# Designing a minibinder against a pterin diphosphokinase

An exposed protein surface poses a chemical trade-off: covering its nonpolar side chains releases water, but any polar group buried alongside them needs a new partner. On the gammaproteobacterial 2-amino-4-hydroxy-6-hydroxymethyldihydropteridine diphosphokinase, the site mixed a proline-rich, largely hydrophobic loop with charged neighbours. All structures and binding changes described here were computational predictions rather than observations.

Target sequence: MAEVYLSIGSNIDPAANIRAAITALKQHYHHVILSPIYETEAVGFVGDNFYNLVVQLNTDNPPDLIAKTLRDIEHQQGRKRTSERFNSRTLDIDLILYDEMVLKTDLLELPRGEILKYAFVLKPLADLSPDKLHPTTQQTYRQLWAAFDHASQPLWPVLLTVE

Starting binder, 88 residues: MKKKYFVFEFNGGNGFQPVVKELFKKLKDAPEEEQDEIEDEILDNAEDEEEKFLAFYALMYRAAKKGNAKRYKKLLKKYDKFLEKYQR

In silico complex, binder last:
């Protein structure tokens, strides 16, 4: 089984949409483990704050099938919103790591570049797996987080009960 | 064992013990040079894990909104130490 990490974000009714996403993921996958959830201000536009987390799971599914499942989950929840054209997101779920795989196609980028760019991806990933190595940098997520410019992208923990 | 994370809407101390509520009131009117010590006292008096998470939410949000990078970094270090103990 592959060890898989997903990044989840939402700034439209984020508590409800993250709960729904986790429920959907548990219907498709076993051993779903959540990071702490963080709130941030919208980056690059005026909008509501985001909630972000990282999820770890194990599956025999290949990356392409995982990506398709994630798009189906996003689409199901996106049908309940009036607009996605203003950089607001009902739900974003991205495949960010699949074991130690290094891959770039038109449809997939592994490891996902956002891991090294955004605190709202790196911090929750480091919380889950501080001693795992990033596939290309060969640094642990603890090391990557320690080197990150924390004040440039402030985040703060939020409490969300997920059953 | 699953870890619990709650959505908390900060509104001036709801969900805190009385001693912590009073410290938030003291913080509201405190001179700048006293604020860091009061915030540290809030964290020291937040007794359980849920109250600690609520305190870190409130204080880190406050530092971020004020643009206080130095205080934010200090709070983040404290939060990371707390989280390491919590995850043990």

The binder began with helices 3 and 4 against the target, covering much of the loop from P154 to L159. Each design was made from, and compared with, the best sequence so far, called the parent sequence.

## F6W+M60W+Y61V

F6W+M60W+Y61V was predicted to be severely damaging, leaving no reliable bound structure. The binder's M60 had lain against target W156 and P157, and its Y61 against W156, while F6 had no stable contact. A bulky tryptophan and a short valine may have fitted this loop poorly.

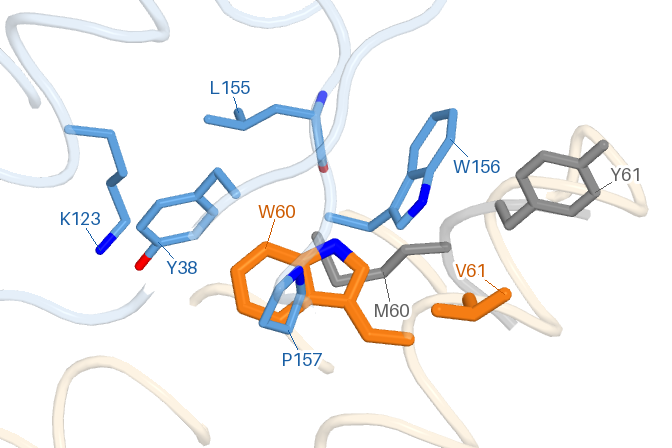
M60W and Y61V near target W156 and P157, with old side chains gray, new ones orange and target residues blue. The close-ups each come from a single predicted structure, whose polar contacts are dashed; the text counts only contacts that most of the models share.

## E49F+Y61K+K73N

With E49F+Y61K+K73N, predicted affinity increased. In helix 3, K61 kept the tyrosine's contact with target W156 and added a salt bridge to E39, as lysine's long hydrocarbon stem and charged tip allow. N73 only grazed target H150 and A151, and position 49 stayed clear of the target. The salt bridge was a plausible contributor, though never tested alone. All three mutations entered the parent sequence.

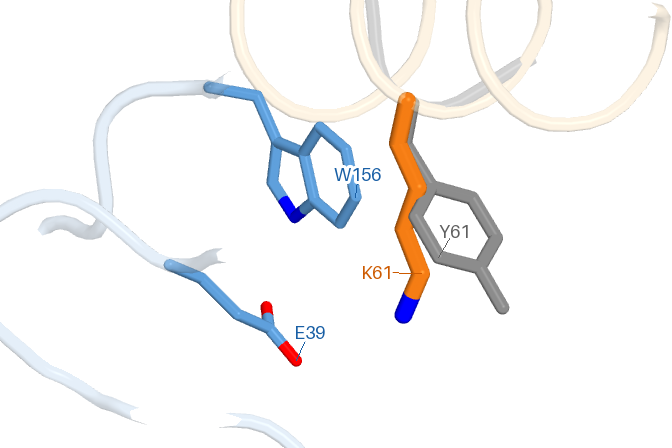
Y61K beside target E39 and W156.

## V7I+E50P+A69L

V7I+E50P+A69L was expected to hurt binding. The binder's larger I7 reached target I37, L160 and T161, and its L69 settled on A151. However, P50 largely withdrew from target L159, and binder Y57 lost its hydrogen bond to E39. Proline may have disturbed helix 3, outweighing the added packing.

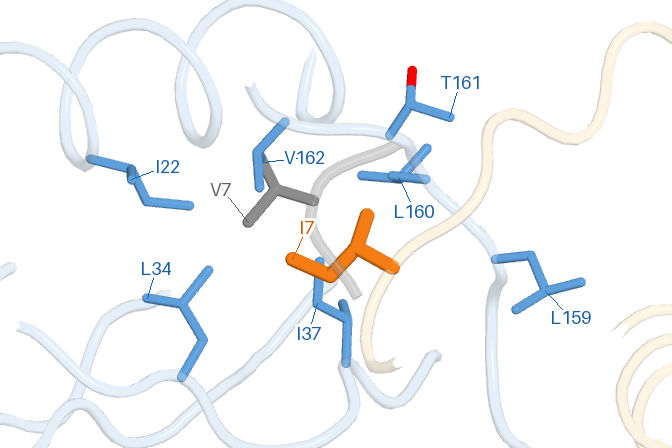
V7I near target I37, L160 and T161.

## K3R+K4E+A64N

Predicted affinity decreased with K3R+K4E+A64N. In the binder's opening loop, R3 still rested on target I33 and E4 just brushed L34. In helix 3, N64 retained alanine's contacts with target P154 and W156 and added a hydrogen bond to E41. These contacts did not explain the decline.

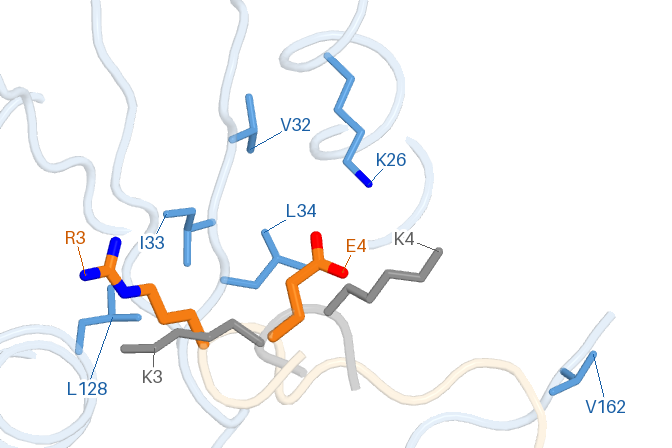
K3R and K4E near target I33 and L34.

## F10Y+L76H

F10Y+L76H was predicted to impair binding greatly, although Y10 gained packing against target L159 and T161. In helix 4, H76 kept leucine's contacts with target W145 and H150 and hydrogen-bonded to W145. Burying polar histidine there may have cost more than that bond repaid.

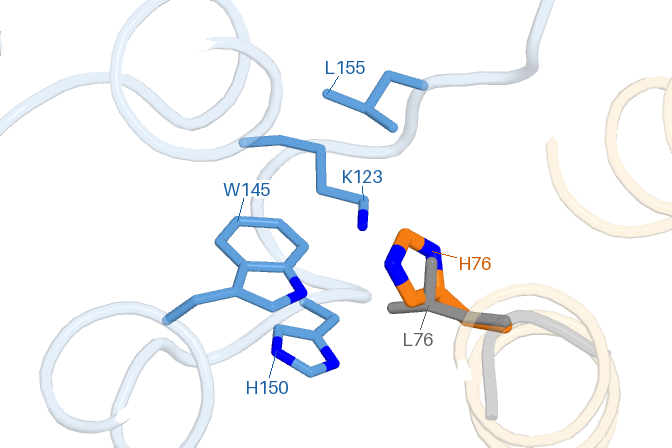
L76H beside target W145 and H150.

## F6Y+E9A+D80E

F6Y+E9A+D80E was predicted to be tolerated, but the parent sequence stayed. The binder's Y6 lost contact with target P36, and position 9 remained marginal. In helix 4, E80 preserved aspartate's salt bridge to target K123 and hydrogen bond to W145, suggesting that either acid could serve.

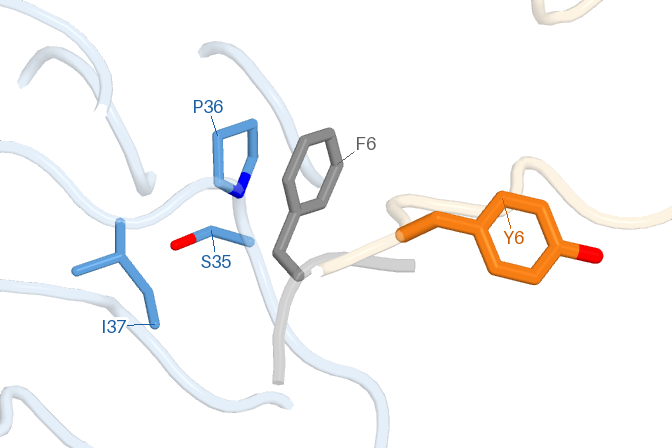
F6Y near target S35, P36 and I37.

## E9A+F53Y+F56Y

E9A+F53Y+F56Y left predicted affinity about unchanged and was not kept. The binder's Y53 still covered target P157 and L159, trading packing on V158 for a hydrogen bond to its backbone. Positions 9 and 56 made little or no contact. Binder Y57 lost its bond to target E39, so gains and losses may have cancelled.

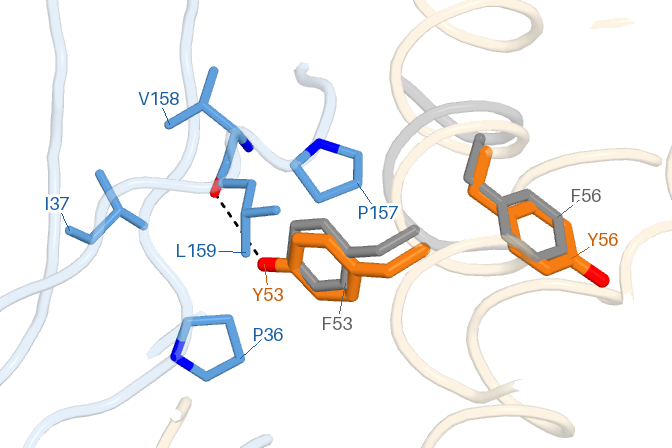
F53Y and F56Y near target P157, V158 and L159.

## M60L+K61Y+Y72F

For M60L+K61Y+Y72F, predicted affinity fell sharply, and no dependable complex emerged. Phenylalanine lacked the hydroxyl with which binder Y72 could bond to the backbone of target L155. Restoring Y61 removed the charge that paired with target E39, while branched L60 may have fitted W156 and P157 less well than flexible methionine.

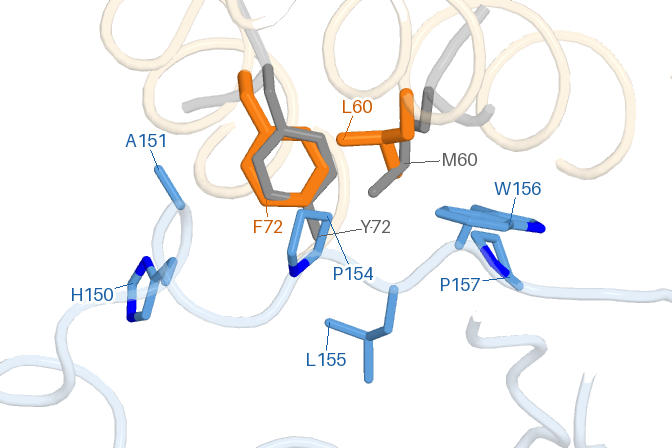
Y72F and M60L near target L155, W156 and P157.

## A69S+L76K

A69S+L76K was expected to hurt badly, and the binder could not be placed with confidence. Its A69 had hardly met target A151, whereas L76 had nestled against W145 and H150. Putting a charge on that contact, near target K123, was the likelier cause.

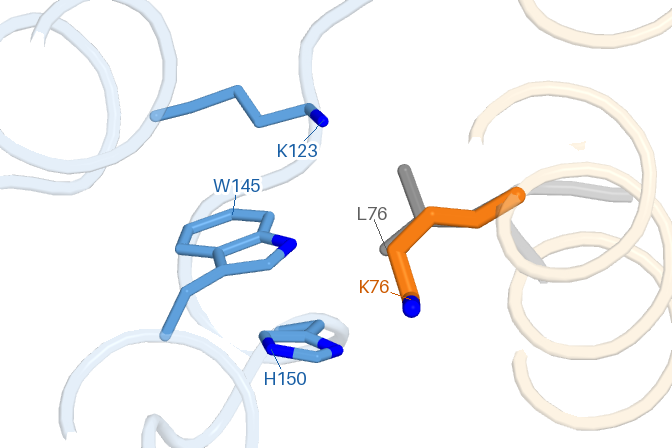
L76K near target K123, W145 and H150.

## K61Y+Y79L

K61Y+Y79L was predicted to be highly damaging, with no trustworthy binding pose. In helix 4, Y79 had hydrogen-bonded to target Y38 and lain against Y38, K123 and P157. Leucine offered neither ring nor hydroxyl. Since tyrosine at binder position 61 had been compatible with the starting complex, suspicion fell mainly on Y79L.

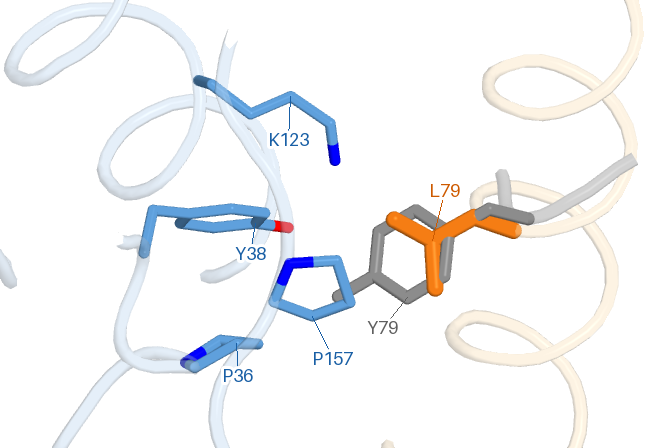
Y79L among target Y38, K123 and P157.

## F53Q+Q87M

Predicted affinity held roughly steady with F53Q+Q87M, which was not adopted. The binder's Q53 kept only target L159, giving up P157 and V158. At the end of helix 4, M87 gained contact with target P36 and D127, perhaps compensating for the missing ring.

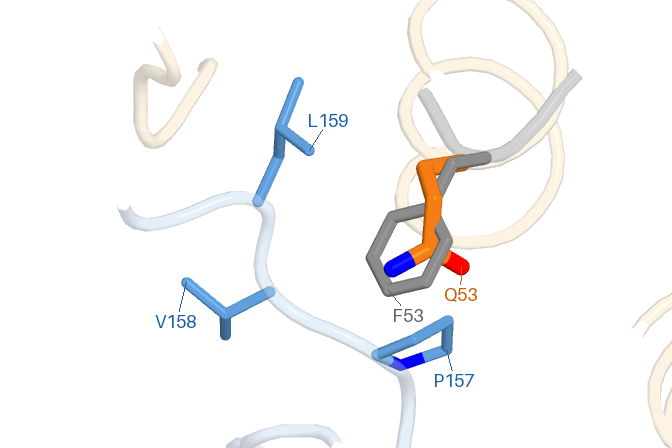
F53Q beside target P157, V158 and L159.

## F6Y+N11E+D80V

F6Y+N11E+D80V was predicted to impair binding severely, and its placement became uncertain. In the binder, F6Y had already appeared in a tolerated design, and N11 had no persistent contact. That pointed to V80, which could neither pair with target K123 nor accept a hydrogen bond from W145.

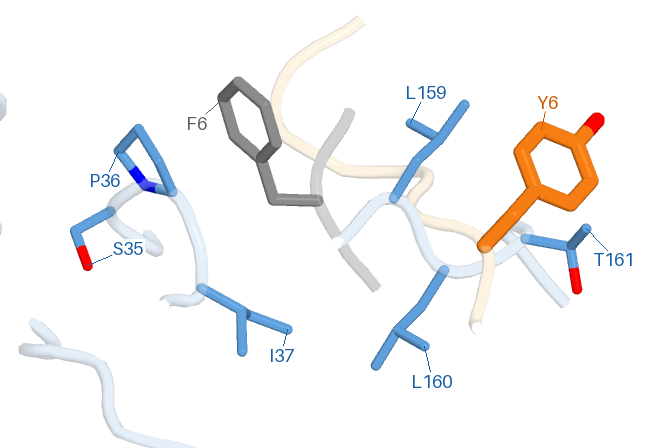
F6Y, overlaid on the parent's pose, near target S35 and P36.

## L76S+Y79D

With L76S+Y79D, predicted affinity dropped steeply and no credible pose remained. Both helix 4 side chains became smaller and more polar, probably leaving target W145, H150, Y38 and P157 poorly covered. Their separate costs could not be distinguished.

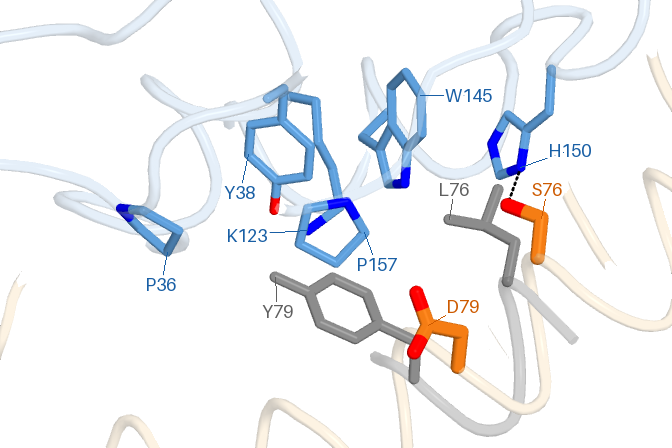
Y79D and L76S near target Y38, W145, H150 and P157.

## A64V+Y79F

A64V+Y79F was expected to hurt. The binder's V64 still contacted target P154 and W156. Its F79 stayed on Y38 and P157 but lost the hydrogen bond to Y38 and the contact with K123. The milder outcome than with leucine or aspartate suggested that the ring did part of tyrosine's work, though the accompanying mutations differed.

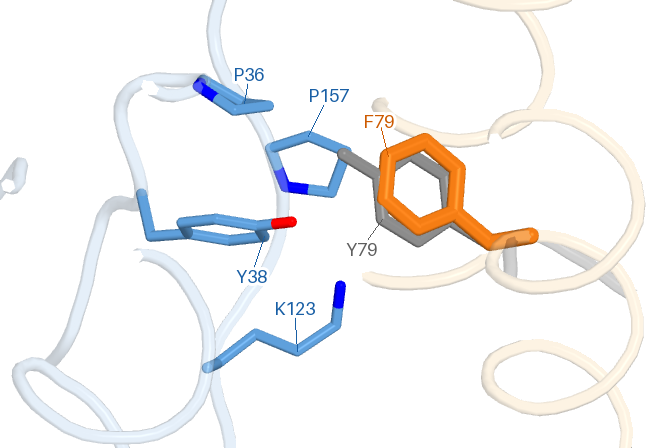
Y79F beside target Y38, K123 and P157.

## K3R+Y57F+Y72Q

K3R+Y57F+Y72Q was predicted to be very damaging, yielding no reliable complex. The binder's F57 could not hydrogen-bond to target E39, but that bond had already lapsed in a tolerated design, and K3R was conservative. Losing binder Y72's ring from target H150, A151 and P154 seemed more serious.

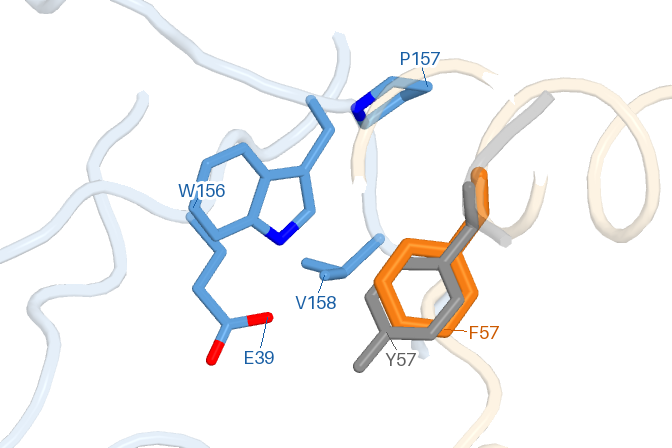
Y57F near target E39, W156 and P157.

## Y72S+D80I+L83M

Y72S+D80I+L83M was predicted to impair binding heavily, with no convincing pose. In helix 4, serine was probably too short to replace Y72 against the target loop, and isoleucine could not supply D80's polar contacts with target K123 and W145. Either loss might have sufficed, whereas L83 had been peripheral.

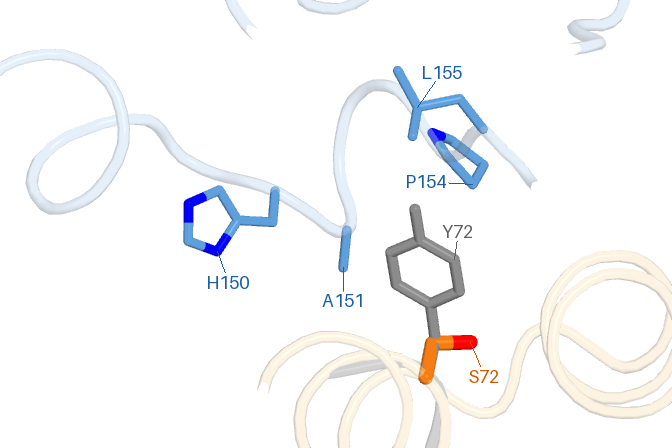
Y72S, overlaid on the parent's pose, near target H150, A151, P154 and L155.

## E9F+Y57S

E9F+Y57S was predicted to improve binding. In helix 3, S57 gave up tyrosine's contacts with target E39, W156 and V158, but stayed against P157 and hydrogen-bonded to its backbone. Binder F9 only skimmed target T161 and V162, and K61 lost its salt bridge to E39. A short hydroxyl side chain may have suited the exposed backbone, although neither mutation was tested alone. Both joined the parent sequence.

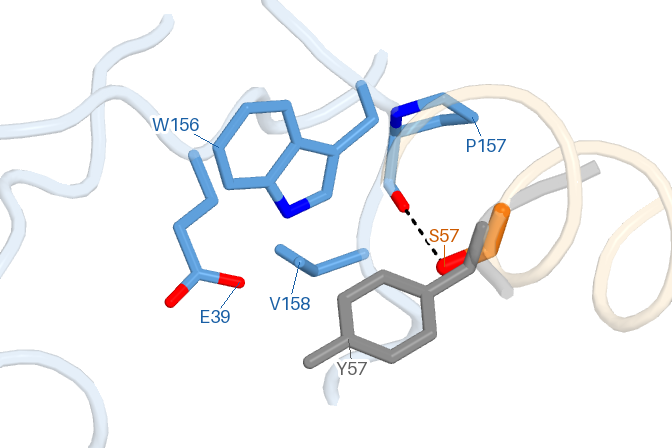
Y57S near target E39, W156 and P157.

## A64K+Y72H

A64K+Y72H decreased predicted affinity. The binder's K64 added a salt bridge to target E41, and K61 regained its bridge to E39. H72 preserved the backbone bond to target L155 and the contact with P154, but no longer packed against H150, A151 or L155. The new charge pairs apparently could not offset the smaller ring.

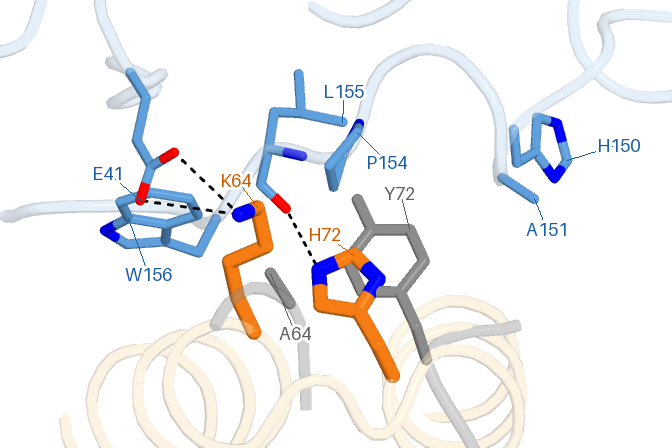
Y72H and A64K near target E41, H150, P154 and L155.

## The final design and what the target wants

The best design carried E9F+E49F+Y57S+Y61K+K73N. It had a confidently modelled interface and was predicted to bind far better than the start.

Final sequence: MKKKYFVFFFNGGNGFQPVVKELFKKLKDAPEEEQDEIEDEILDNAEDFEEKFLAFSALMKRAAKKGNAKRYNKLLKKYDKFLEKYQR

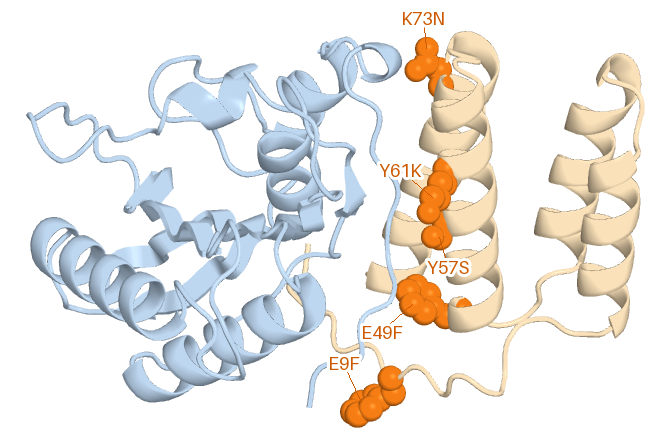
The final complex, with the target pale blue, the binder pale orange and side chains changed from the start as orange spheres.

Because mutations came in groups, the preference at any one position remained an inference. The predictions most consistently favored conserving helix 4. Binder positions 72 and 79 suited tyrosine, which combined broad packing with hydrogen bonds to the target's L155 backbone and Y38, respectively. Position 76 suited leucine against target W145 and H150, and position 80 suited an acid facing K123 and W145.

In helix 3, the predictions favored covering target P154 to L159 with the binder's nonpolar F53, L54, M60 and A64, though position 53 allowed some variation. They also favored a small hydroxyl side chain at 57 for the target's P157 backbone, and lysine at 61 along W156, even without its salt bridge. Binder K65 paired with target E41 at the edge.

The predictions argued against replacing either helix 4 tyrosine, making binder position 76 polar or charged, removing the acid at 80, or enlarging 64. Extra hydrogen bonds and salt bridges did not by themselves guarantee higher predicted affinity.